The binder, a nanobody, covers two helical stretches and their adjoining loops on a heavy-metal-associated domain-containing protein from Halobacteriovorax. This surface mixes glycines and cysteines with nonpolar, aromatic and charged side chains. All structures and binding effects described here are computed, and none has been measured.

Target sequence, possibly one domain of the full protein: MKKIILLLTFLISVSIQADNTVTKDYYVKGMTCGGCILGVKVALKKAEGVQFLDQNVSVGIARIKFNEKQYNGEETDCNASRAIEKYTEYKVFLDKAHKKLACNQL

Starting nanobody: DVQLQESGGGLVQAGGSLRLSCAASGSISSMAIMGWWRQAPGKEREFVARIDSSGVTLLADSVKGRFTISIDSAENTLALQMNRLKPEDTAVYYCFAIYDDIYWGQGTQVTVSS

Numbering is sequential along each chain and follows no antibody scheme. Mutations are always in the nanobody, and each design is compared with the parent sequence, the best one up to that point.

## Design 1: I102E

With I102E in CDR3, the design ranks worse. The parent's Ile102 rests against target Lys46 and Tyr87, whereas the mutant cannot be placed on the target with confidence. Glutamate might pair with the lysine, but it probably makes a poor substitute for a nonpolar side chain beside the tyrosine ring.

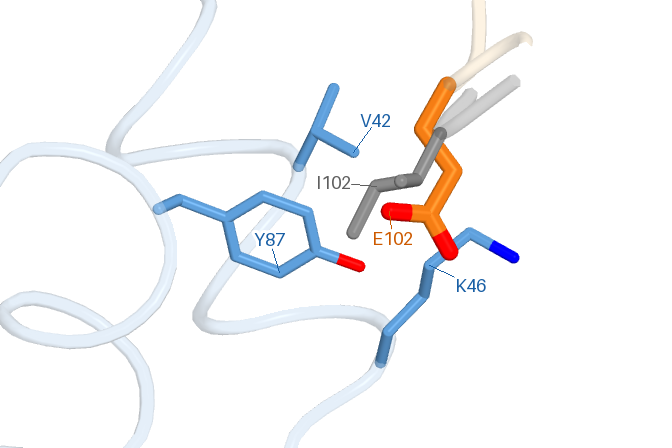
I102E is shown near target Val42, Lys46 and Tyr87, with the old side chain in gray, the new one in orange and target residues in blue. Dashes in these pictures mark polar contacts in a single prediction; some don't hold up in repeat predictions, and the text doesn't count them.

## Design 2: R50H and S54V

The CDR2 mutations R50H and S54V make binding less likely, by the model. In the parent, Arg50 hydrogen-bonds to the backbone of target Thr88, and Ser54 lies against target Cys33. The mutant has no reliable pose. Histidine may be too short to reach that backbone, though the branched valine could also be responsible.

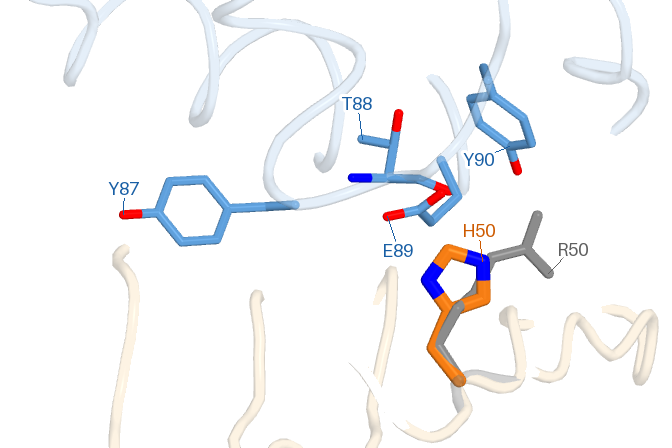
R50H, laid onto the earlier design's pose, is shown with target Tyr87, Thr88, Glu89 and Tyr90.

## Design 3: S53A

S53A, in CDR2, ranks far better and gives a new parent sequence. Ser53 only grazes target Cys33, Gly35 and Cys36, while Ala53 settles against Gly35. Next door, nanobody Asp52 trades its contact with target Cys36 for packing against Tyr90. Glycine leaves the helix backbone exposed, and a methyl group may fit there without the cost of burying a hydroxyl.

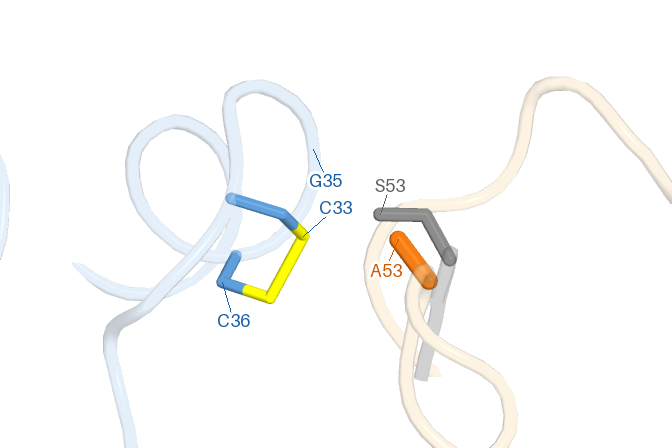
S53A is shown beside target Cys33, Gly35 and Cys36.

## Design 4: I33F and Y99L

Combining I33F in CDR1 with Y99L in CDR3 lowers the ranking. Ile33 touches target Thr88, and the larger phenylalanine adds Cys36, Gly39 and Tyr90. Leu99, like the tyrosine in this parent, only brushes target Leu38 and Val42. Nanobody Asp52 shifts its packing from target Tyr90 back to Cys36, so the new ring may disturb CDR2 even as it covers more surface.

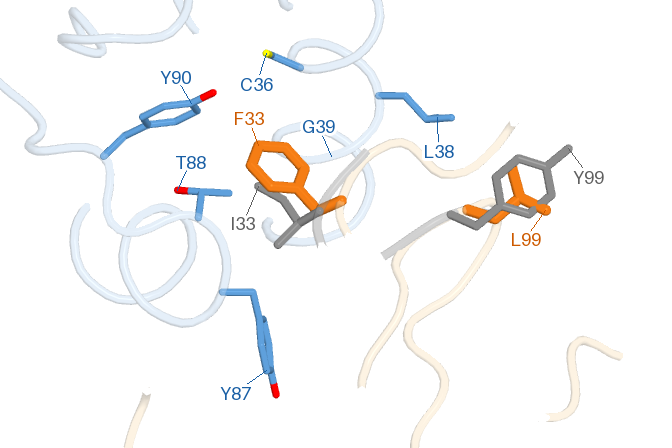
I33F and Y99L are shown with target Cys36, Leu38, Gly39, Tyr87, Thr88 and Tyr90.

## Design 5: F96V and D101G

F96V and D101G, both in CDR3, leave the design far less likely to bind, by the model. Phe96 lies against target Tyr87 in the parent, and Asp101 forms a salt bridge with target Lys46. No dependable binding geometry emerges for the mutant. It lacks both an aromatic ring and a charge partner, and either loss could matter.

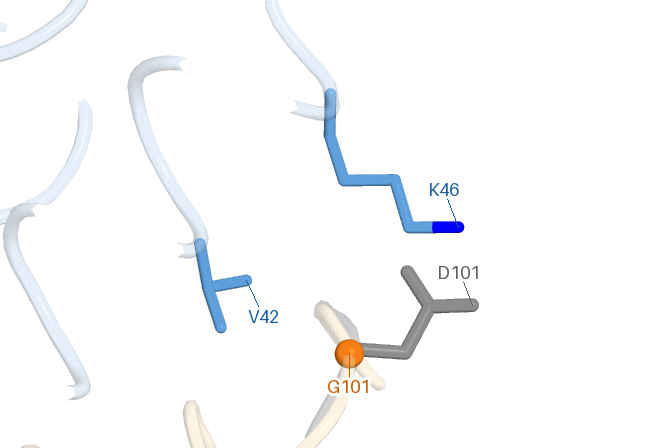
D101G is shown near target Val42 and Lys46.

## Design 6: D52P and I102L

A design carrying D52P in CDR2 and I102L in CDR3 ranks far worse. The parent's Asp52 hydrogen-bonds to target Tyr90 and lies against it, while Ile102 meets target Lys46 and Tyr87. The mutant's placement is uncertain. Proline removes the carboxylate and constrains the backbone, making it the likelier cause, but the milder leucine swap is not tested alone.

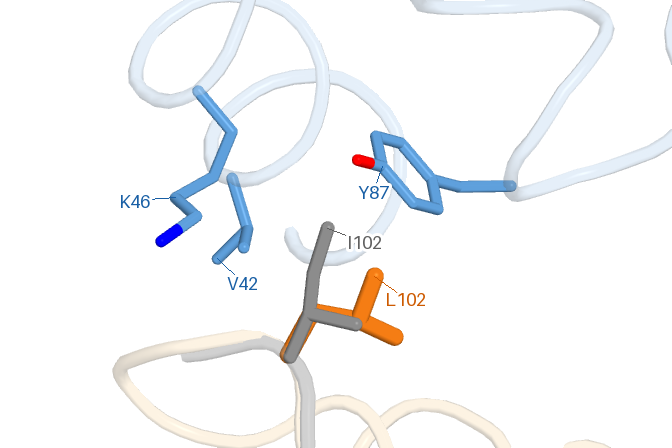
I102L is shown with target Val42, Lys46 and Tyr87.

## Design 7: V56S and D100L

V56S in CDR2 and D100L in CDR3 together rank better, and both pass into the parent sequence. Position 56 makes no lasting target contact before or after, and position 100 merely skims target Val42 in both forms. Nanobody Tyr99, however, now sits against target Leu38. The gain may be indirect, perhaps through the shape of CDR3, and cannot be assigned to either mutation.

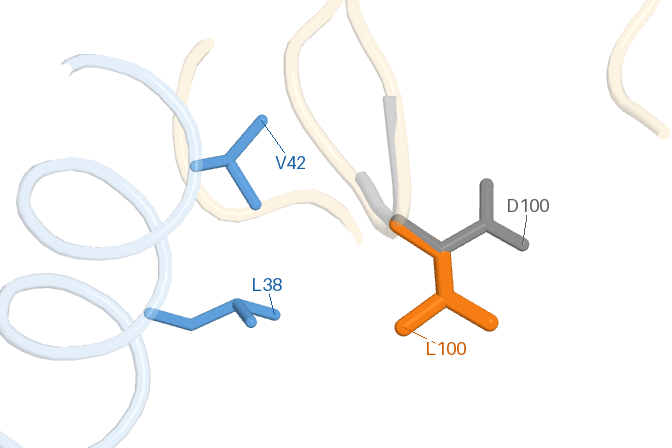
D100L is shown near target Leu38 and Val42.

## Design 8: R50I and L58I

The model finds binding far less likely with R50I and L58I in CDR2. In the parent, Arg50 bonds to the backbone of target Thr88 and Leu58 leans on target Glu89, but the mutant finds no convincing pose. Isoleucine's side chain cannot donate a hydrogen bond, which plausibly hurts at position 50. Its altered branching at position 58 may also contribute.

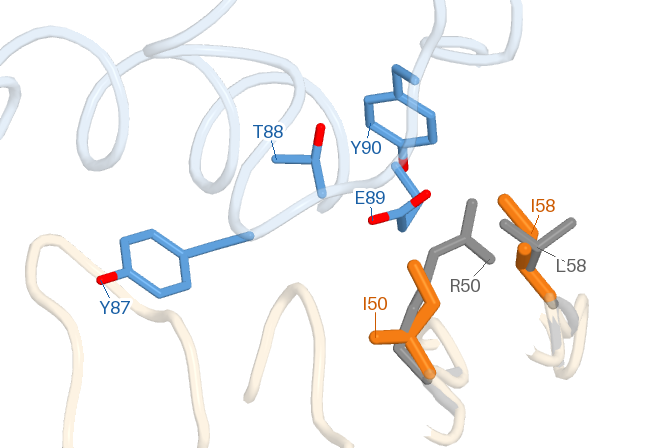
R50I and L58I, laid onto the earlier design's pose, are shown with target Tyr87, Thr88, Glu89 and Tyr90.

## Design 9: A32P and L58G

A32P in CDR1, paired with L58G in CDR2, ranks worse. Pro32 keeps alanine's contact with target Leu38 and adds Gly39. Gly58 loses leucine's contact with target Glu89, while nanobody Arg50 gains packing against Thr88 and Glu89. These additions may not make up for the missing side chain, or proline may strain CDR1.

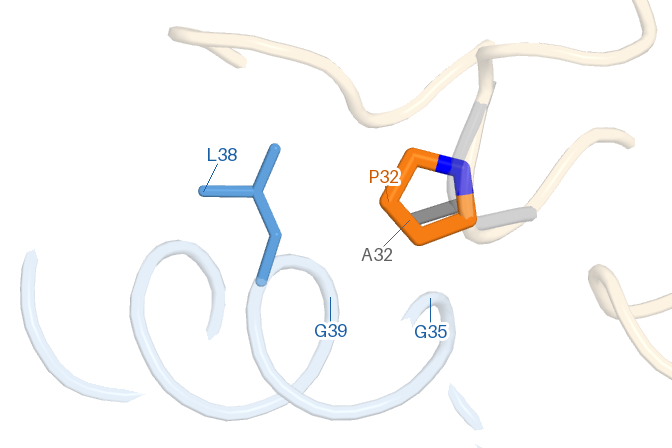
A32P is shown beside target Gly35, Leu38 and Gly39.

## Design 10: I33V and D101E

With I33V in CDR1 and D101E in CDR3, the design is less likely to bind, by the model. Val33 still touches target Thr88, as isoleucine does. Glu101 preserves aspartate's salt bridge to target Lys46 but no longer nestles against that residue. Both swaps conserve the chemistry, so side-chain length seems to matter at one or both sites.

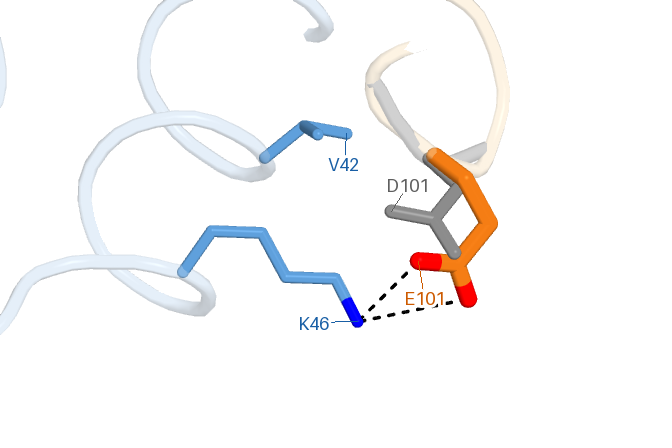
D101E is shown near target Val42 and Lys46.

## Design 11: A53S and L58A

The CDR2 pair A53S and L58A leaves the ranking about level, and the parent is retained. Ser53 exchanges alanine's close fit at target Gly35 for glancing contacts with Cys33, Gly35 and Cys36. Ala58 still reaches target Glu89, and nanobody Arg50 gains packing against Thr88. Undoing S53A might be expected to cost much more. Either L58A compensates or alanine at 53 matters less in this background, and the contacts do not settle which.

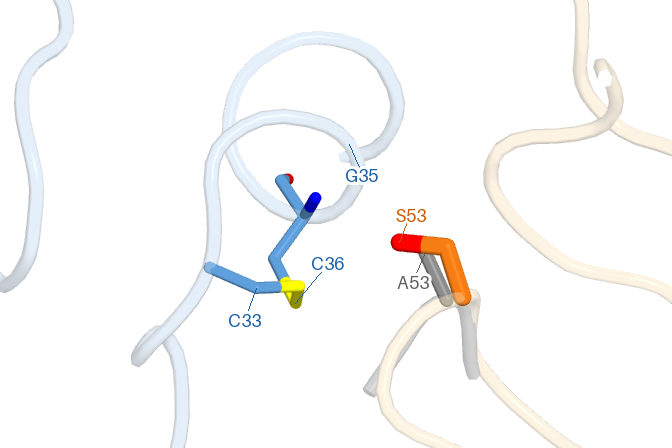
A53S is shown beside target Cys33, Gly35 and Cys36.

## Design 12: R50K and L58Q

Introducing R50K and L58Q into CDR2 gives a worse ranking. Lys50 keeps arginine's hydrogen bond to the target Thr88 backbone and also lies along Thr88 and Glu89. Gln58 makes only faint contact with Glu89, where leucine fits closely. A long, positive donor evidently can hold the pose. The decline could reflect the looser glutamine or the loss of arginine's broad guanidinium group.

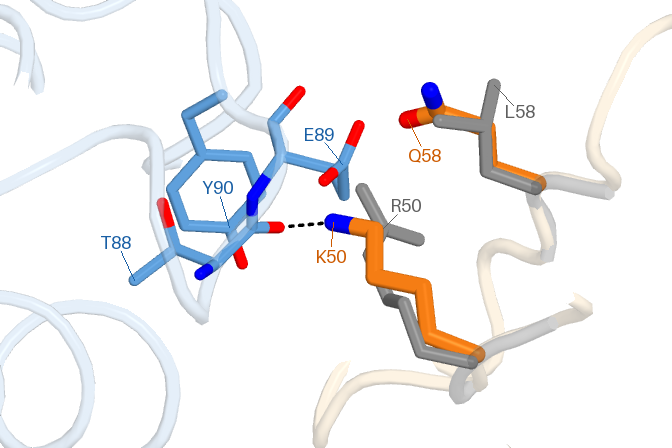
R50K and L58Q are shown with target Thr88, Glu89 and Tyr90.

## Design 13: L58F and F96Y

L58F in CDR2 and F96Y in CDR3 make binding more likely, by the model, and both join the parent sequence. Phe58 takes over leucine's contact with target Glu89. Tyr96 keeps a ring against target Tyr87 and adds a hydrogen bond to its backbone, while nanobody Arg50 gains packing against Thr88. A new bond with no loss of aromatic contact is an attractive explanation, although Phe58 may share the credit.

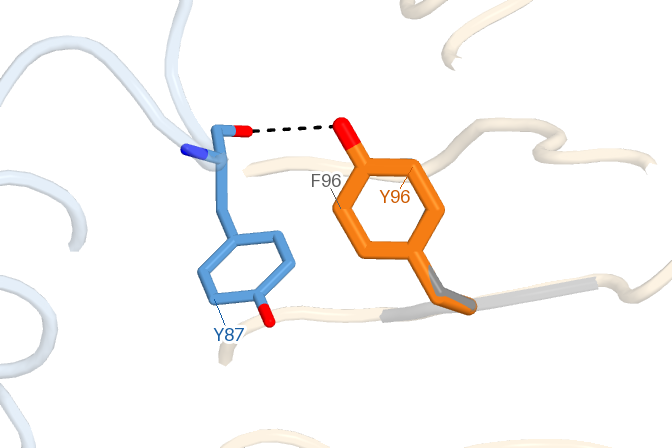
F96Y is shown beside target Tyr87.

## Design 14: R50E and Y99H

R50E in CDR2 with Y99H in CDR3 ranks far worse. In this parent, Arg50 bonds to the target Thr88 backbone and lies along Thr88 and Glu89, and Tyr99 covers target Leu38. The mutant cannot be positioned reliably. Glutamate gives up the donor and would bring a negative charge near Glu89, while the smaller, more polar histidine may suit Leu38 less well.

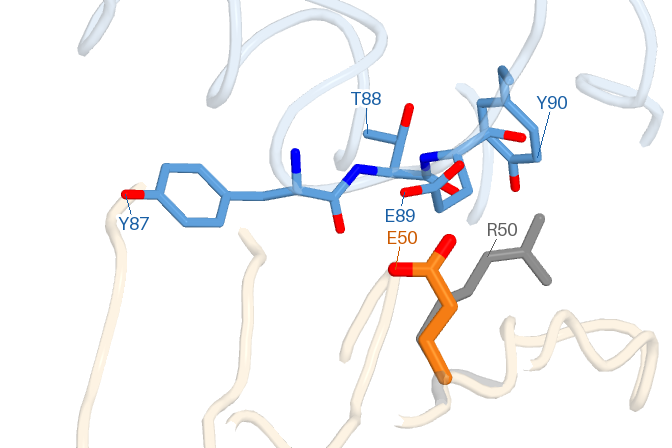
R50E, laid onto the earlier design's pose, is shown with target Tyr87, Thr88, Glu89 and Tyr90.

## Design 15: R50G and Y99P

By the model, R50G in CDR2 and Y99P in CDR3 make the design far less likely to bind. Arg50 engages target Thr88 and Glu89 in the parent, and Tyr99 meets target Leu38, but the mutant has no trustworthy pose. Glycine offers no side chain to reach the target loop, and proline may reshape CDR3 as well as removing the ring.

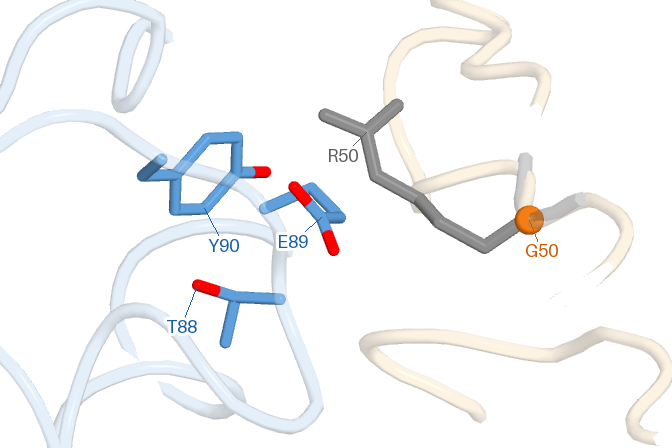
R50G, laid onto the earlier design's pose, is shown with target Thr88, Glu89 and Tyr90.

## Design 16: D52E and Y99S

The ranking is far worse with D52E in CDR2 and Y99S in CDR3. The parent's Asp52 hydrogen-bonds and fits against target Tyr90, and Tyr99 rests on target Leu38. How the mutant would sit is unresolved. Glutamate keeps the charge but may overshoot the bonding position, and serine offers little nonpolar surface to Leu38. Their effects cannot be separated.

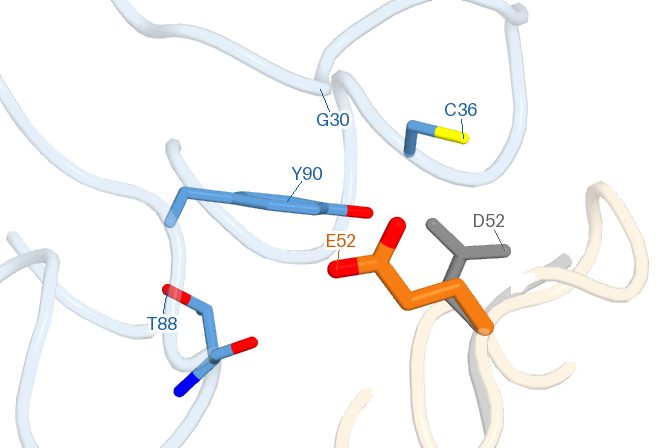
D52E, laid onto the earlier design's pose, is shown with target Gly30, Cys36, Thr88 and Tyr90.

## What the target wants

Design 13 is the best overall, carrying S53A, V56S, L58F, F96Y and D100L. It ranks far better than the starting nanobody, and its interface is predicted with confidence.

Final sequence: DVQLQESGGGLVQAGGSLRLSCAASGSISSMAIMGWWRQAPGKEREFVARIDASGSTFLADSVKGRFTISIDSAENTLALQMNRLKPEDTAVYYCYAIYLDIYWGQGTQVTVSS

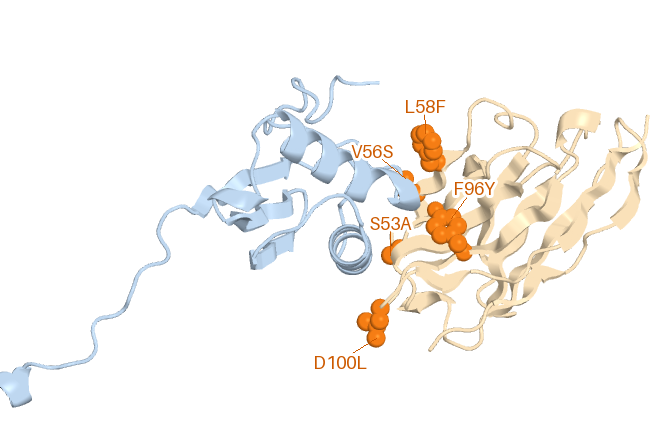
The final complex is shown with the target in pale blue, the binder in pale orange and side chains that differ from the start as orange spheres.

Along the target stretch from Tyr87 to Tyr90, the predictions favor hydrogen bonds surrounded by close packing. Nanobody Arg50 supplies a long donor to the Thr88 backbone, Asp52 a short acceptor to Tyr90, and Tyr96 a ring and hydroxyl to Tyr87. Nanobody Trp37, Ile98, Ile102 and Trp104 also gather around Tyr87, while Ile33 meets Thr88, and Phe47 and Phe58 flank Glu89.

On the other helix, the predictions favor small nanobody residues near target Cys33 and Gly35, namely Ser54 and Ala53, although serine at 53 is tolerated alongside L58A. Nanobody Ala32 and Tyr99 cover target Leu38, Ile98 meets Val42, and the short acidic Asp101 pairs with Lys46.

The predictions argue against glutamate at nanobody position 102 and against residues at 50 that lack a long donor. Changing Asp52 or Asp101, resizing Ile33 or replacing Tyr99 also accompanies worse rankings, but always with a second mutation, so these cautions are less certain. Extra contacts alone do not guarantee better predicted binding.